Side-chain replacements in a relaxase minibinder

The target is a relaxase: MKKNEKFDRVRYVRNLEKFANSASSALKREDYDEKLFQERMLKNAQNFNKTPAVVLNSSYTKELENFVNACLDFKFSKNELLTKANNLDKLKKQQSYKKDKHKNKFKEENYD

The starting binder is: SEELRQRLIAMAKKKLREVMKEYGLDPDGVKITVEVTEVTAKTIYVVARVAGPGYKIVLVAKYDVDTGAVDFNHRYDPNPGEENQ

All structures and effects described here are computational predictions, not measurements.

1. Problem: What does Tyr45Leu + His74Phe do to the binder? Its Tyr45, on strand 2, hydrogen-bonds to target Asn69 and touches Leu72, while its His74, on strand 4, grazes target Phe74. Solution: The pair is predicted to be neutral, so the template, the best design so far, stays. Leu45 keeps only the Leu72 contact, and binder Phe74 has no stable partner. New hydrogen bonds elsewhere may compensate.

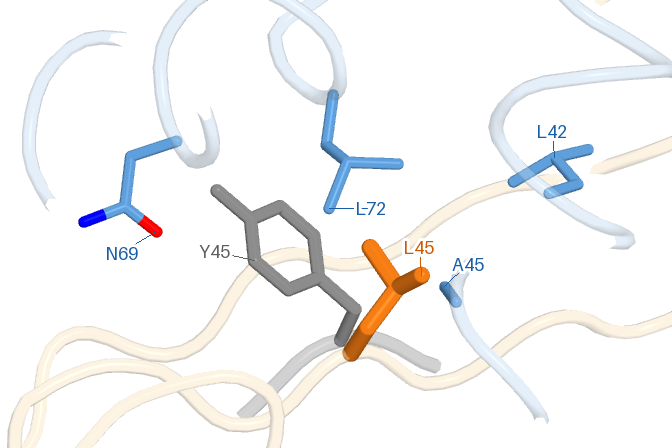
Tyr45Leu, old side chain gray and new orange, with target Asn69 and Leu72 in blue. These views use one predicted model apiece and draw its polar contacts as dashes; the discussion ignores those that don't recur across predictions.

2. Problem: On strand 1, Thr37 rests against target Ala45. How does Thr37Ile fare? Solution: It ranks far higher and becomes the template. Ile37 touches target Ala45 and Gln46, and trading a hydroxyl for hydrocarbon probably suits the alanine's nonpolar surface.

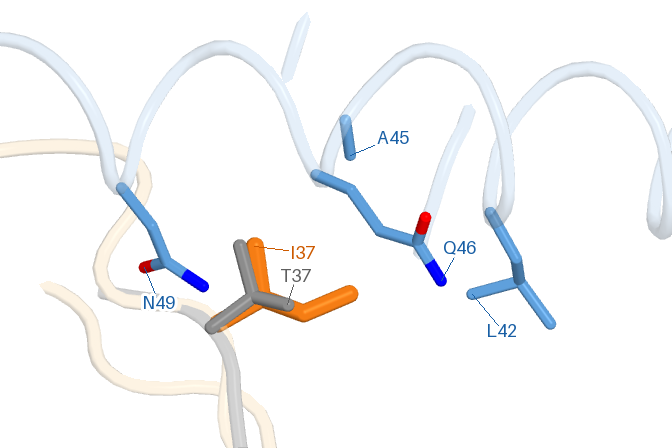
Thr37Ile beside target Ala45 and Gln46.

3. Problem: Tyr45 hydrogen-bonds to target Asn69 and lies against Asn69, Leu72 and Asp73. What follows from Tyr45Trp? Solution: This variant is a better predicted binder and is carried forward. Trp45 keeps all three partners, and binder Thr40 and Thr43 gain hydrogen bonds to Asn69. The broader ring may seat this region more snugly.

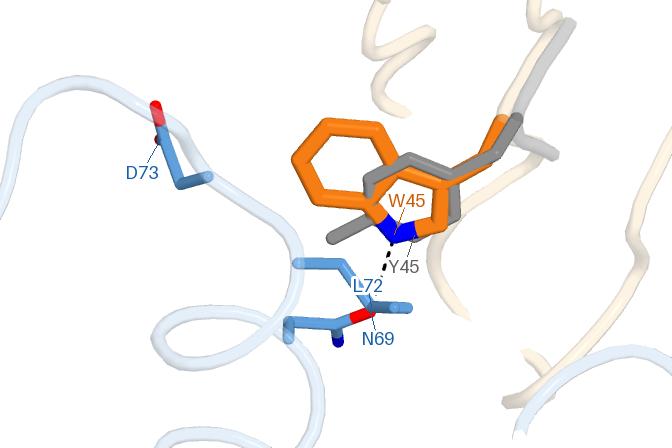
Tyr45Trp with target Asn69, Leu72 and Asp73.

4. Problem: What about Thr43Gln, where the strand 2 threonine hydrogen-bonds to target Asn69? Solution: It is predicted to be strongly deleterious. Gln43 hardly meets Asn69, and binder Thr40 also loses its bond there, suggesting that the longer side chain fits poorly.

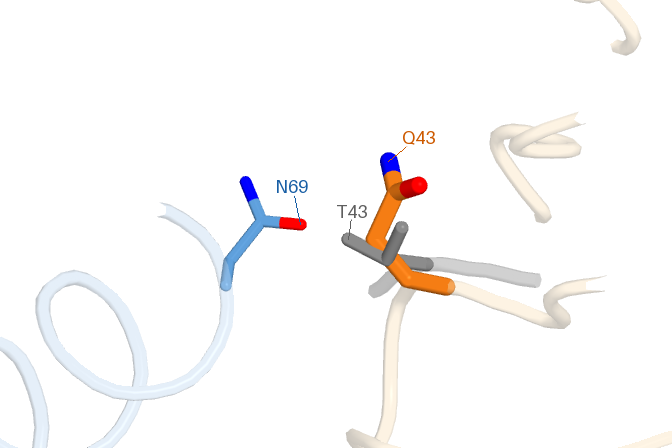
Thr43Gln next to target Asn69.

5. Problem: Arg75, on strand 4, forms a salt bridge with target Glu39, hydrogen-bonds to Gln38 and touches Lys35 and Phe74. How does Arg75Tyr compare? Solution: It ranks much lower. Tyr75 hydrogen-bonds to Glu39 but loses the other partners. A rigid, neutral ring apparently cannot match arginine's charge and flexible reach.

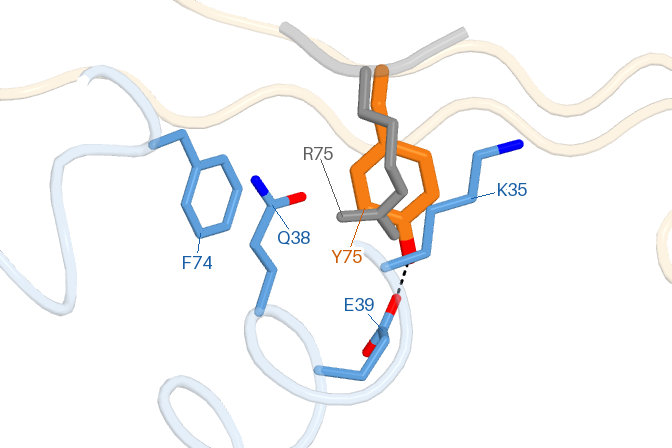
Arg75Tyr among target Lys35, Gln38, Glu39 and Phe74.

6. Problem: Strand 1 sets Val39 against target Ala45 and Phe48. What does Val39Gln do? Solution: The result is a far poorer predicted binder. Gln39 retains Phe48 and hydrogen-bonds to target Asn69, while binder Thr40 loses its own Asn69 bond. A polar amide likely suits this nonpolar patch badly.

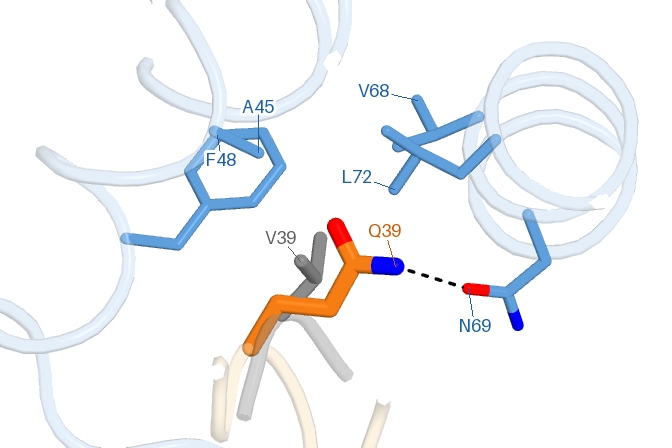
Val39Gln with target Ala45, Phe48 and Asn69.

7. Problem: How does Ile37Val + Arg75Met rank, given that Ile37 covers target Ala45 and Arg75 bonds to target Gln38 and Glu39? Solution: It ranks far lower. Val37 still meets Ala45, and Met75 touches target Lys35 and Phe74 but makes neither polar bond. The missing charge is a plausible cause, though the smaller valine may contribute.

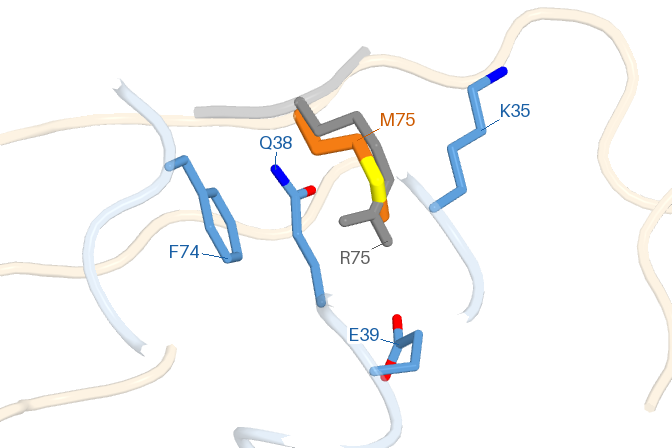
Arg75Met near target Lys35, Gln38, Glu39 and Phe74.

8. Problem: Binder Asn73, on strand 4, hydrogen-bonds to target Asp73. What is the effect of Asn73Tyr? Solution: The prediction is strongly deleterious. Tyr73 instead bonds to target Gln38 and leans on Phe74, which binder Val58 no longer touches. The ring may crowd its neighbours.

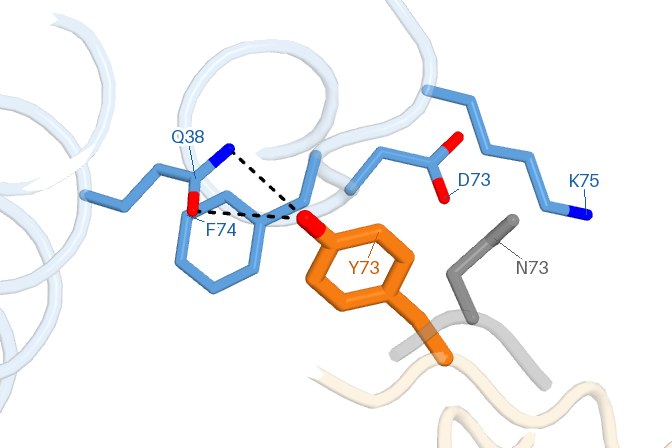
Asn73Tyr with target Gln38, Asp73 and Phe74.

9. Problem: Ile37 contacts target Ala45, and Val58, on strand 3, contacts target Phe74. What comes of Ile37Tyr + Val58Ile? Solution: This is a much poorer predicted binder. Both contacts persist, and Tyr37 reaches target Gln46 as binder Glu35 loses its packing there. The contacts do not explain so large a drop.

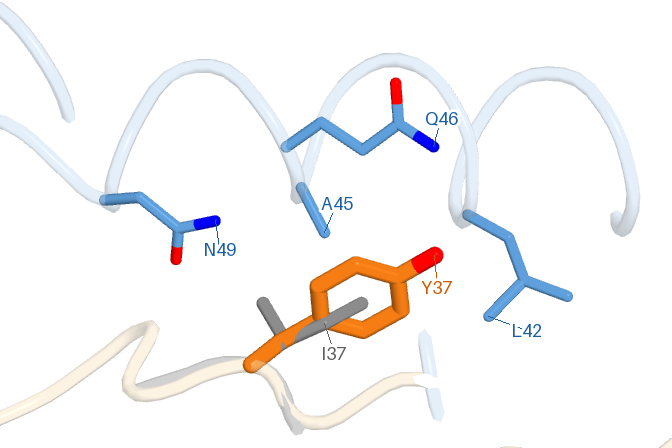
Ile37Tyr beside target Ala45 and Gln46.

10. Problem: What happens with Ile37Met + Thr43Glu, at positions touching target Ala45 and Asn69 respectively? Solution: The variant ranks far below the template. It cannot be placed reliably on the target, so there are no contacts to interpret, and neither replacement can be singled out.

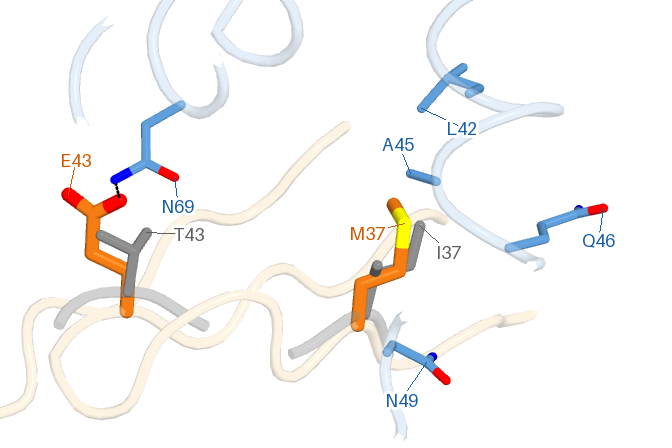
Ile37Met + Thr43Glu with target Ala45, Gln46 and Asn69.

11. Problem: Val58 sits against target Phe74. How does Val58Glu fare? Solution: It is predicted to be highly deleterious, and the binder's placement is uncertain. One possibility is that the new carboxylate is repelled by nearby target Glu39.

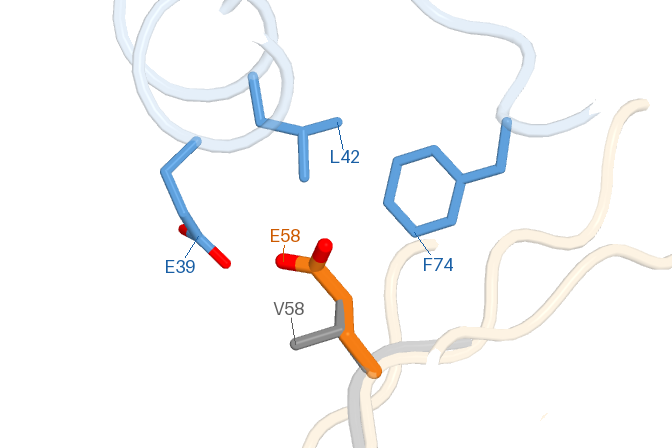
Val58Glu laid onto the template's pose, near target Glu39, Leu42 and Phe74.

12. Problem: Val36, on strand 1, has no lasting target contact. What does Val36Thr change? Solution: The ranking is essentially level, and the template stays. Thr36 makes a backbone hydrogen bond to target Asn49, which needs no particular side chain and so may say little about threonine itself.

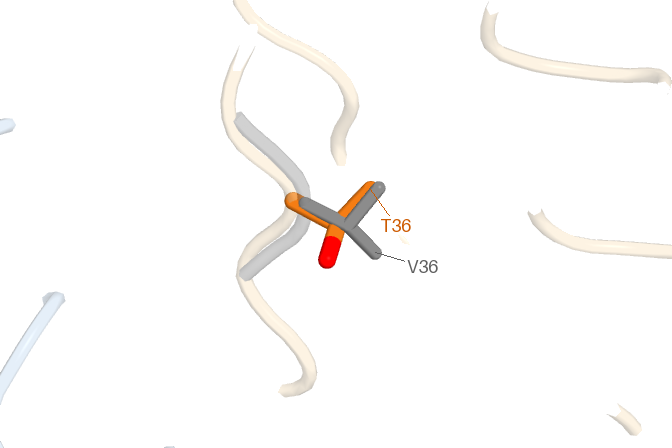
Val36Thr, with no target residue close enough to draw.

13. Problem: What does Val58Arg do to the valine's site beside target Phe74? Solution: The variant ranks lower. Arg58 adds a salt bridge to target Glu39 and a hydrogen bond to Gln38, but binder Trp45 loses its bond to target Asn69 and its contact with Asp73. Losses elsewhere seem to outweigh the local gains.

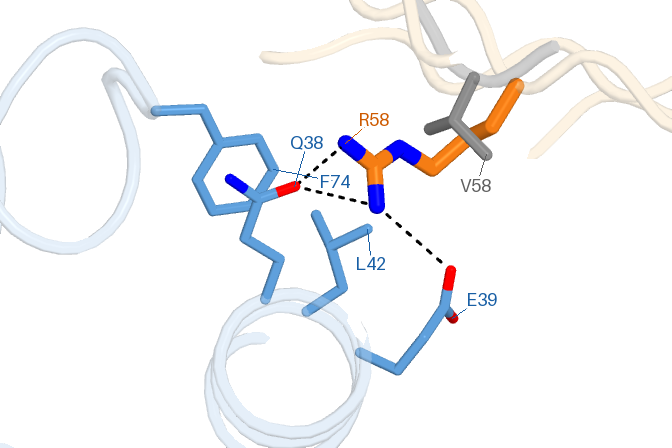
Val58Arg among target Gln38, Glu39, Leu42 and Phe74.

14. Problem: On strand 3, Val60 nestles against target Leu42 and Phe74. How does Val60Phe compare? Solution: It is a far poorer predicted binder. Phe60 keeps both partners, but binder Thr43 loses packing and Trp45 a hydrogen bond at target Asn69. Extra bulk may wedge the surfaces apart.

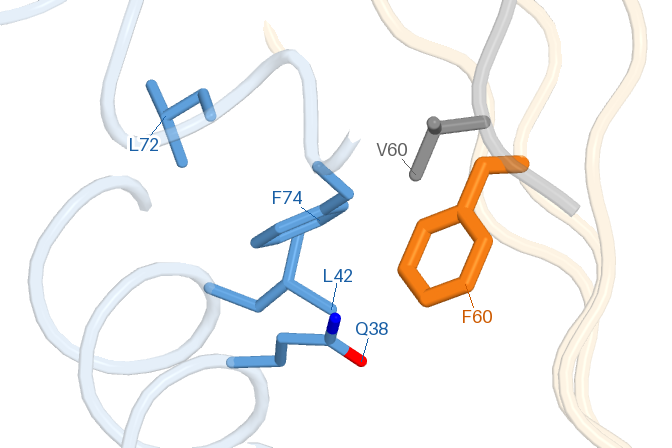
Val60Phe with target Leu42 and Phe74.

15. Problem: And Val60Trp, at the same contact with target Leu42 and Phe74? Solution: A strongly deleterious effect is predicted. The binder shifts, Trp60 meets target Leu42 and Ala45, and binder Thr40 and Thr43 lose their hydrogen bonds to target Asn69. The site appears too tight for large rings.

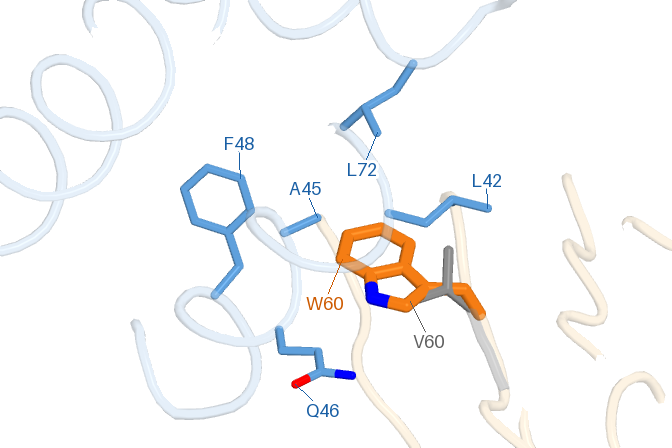
Val60Trp near target Leu42 and Ala45, with the template laid onto the variant's pose.

16. Problem: Val39 touches target Ala45 and Phe48, while Trp45 spans target Asn69, Leu72 and Asp73. Where does Val39Ser + Trp45Tyr land? Solution: It ranks much lower. Ser39 keeps only Phe48, and Tyr45 bonds to Asn69 but rests only on Leu72. Reduced packing at both sites probably contributes.

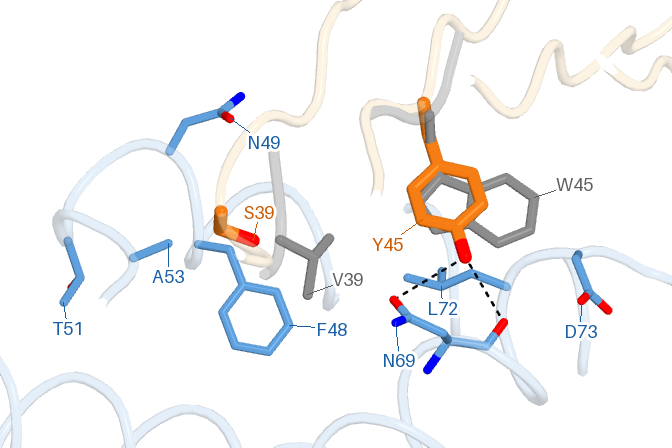
Val39Ser + Trp45Tyr with target Phe48, Asn69, Leu72 and Asp73.

17. Problem: Binder His74 just brushes target Phe74. What follows from His74Trp? Solution: It is predicted to be neutral and is not kept. Trp74 makes equally faint contact, so this position is probably peripheral.

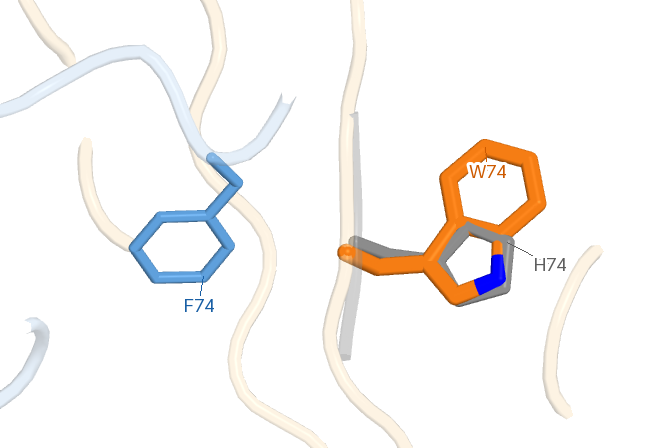
His74Trp beside target Phe74.

18. Problem: Glu38, on strand 1, lacks a stable target partner, and Val58 touches target Phe74. How does Glu38Pro + Val58Thr fare? Solution: The pair is predicted to be strongly beneficial and becomes the template. Thr58 keeps Phe74, and Pro38 skims target Phe48, Asn49 and Ala53. Binder Val39 gains a backbone hydrogen bond to target Tyr12 and binder Ala41 meets target Val55, although two bonds to target Asn69 disappear. Proline may favorably constrain the backbone, but neither replacement is tested alone.

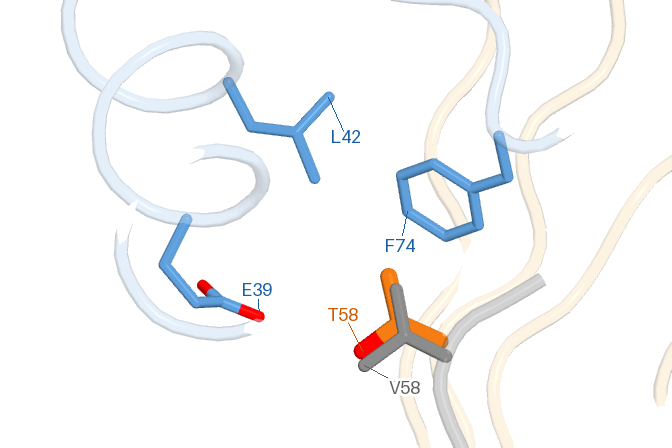
Val58Thr with target Glu39, Leu42 and Phe74.

19. Problem: On strand 3, Thr58 contacts target Phe74 and Lys62 contacts target Asn69. What does Thr58Lys + Lys62Tyr do? Solution: It gives a poorer predicted binder. Tyr62 scarcely reaches Asn69, and Lys58 forms a salt bridge with target Glu39 while binder Arg75 loses its own. The two positive side chains may compete for one partner.

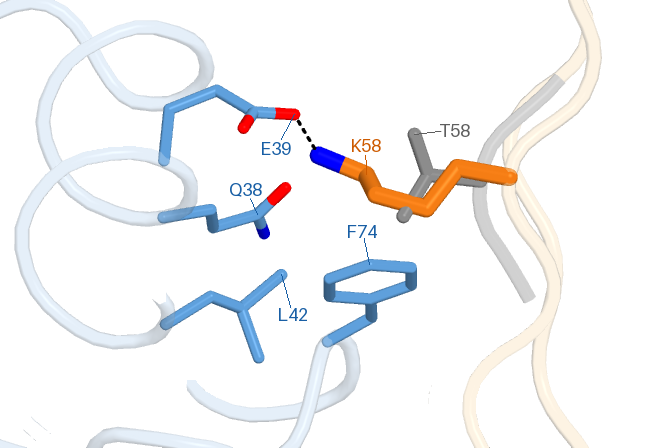
Thr58Lys among target Gln38, Glu39, Leu42 and Phe74.

The best design overall is variant 18, which carries Thr37Ile + Glu38Pro + Tyr45Trp + Val58Thr. It ranks far above the start and has a confidently predicted interface.

Its sequence is: SEELRQRLIAMAKKKLREVMKEYGLDPDGVKITVEVIPVTAKTIWVVARVAGPGYKITLVAKYDVDTGAVDFNHRYDPNPGEENQ

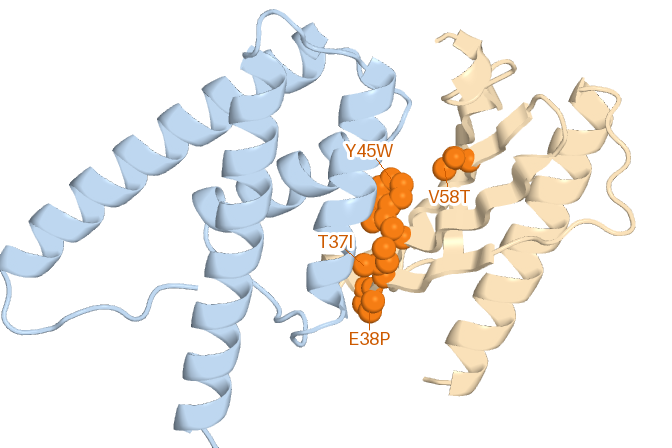
The final complex, with the target pale blue, the binder pale orange and side chains that differ from the start as orange spheres.

For this target, the predictions favor a sheet with closely fitted nonpolar side chains: Ile37 on target Ala45, Val39 on target Phe48 and Leu72, and Val60 on target Leu42 and Phe74. A broad ring suits binder position 45, where tryptophan covers target Asn69, Leu72 and Asp73, alongside a short Thr43. Pro38 and Thr58 are favored as a pair. Among polar contacts, the predictions favor keeping Arg75 for target Gln38 and Glu39, and Asn73 for target Asp73.

They disfavor aromatic bulk at binder positions 60 and 73, polar side chains at 39, longer ones at 43, charge at 58 and loss of arginine at 75. A new hydrogen bond or salt bridge is worth weighing against the contacts it displaces.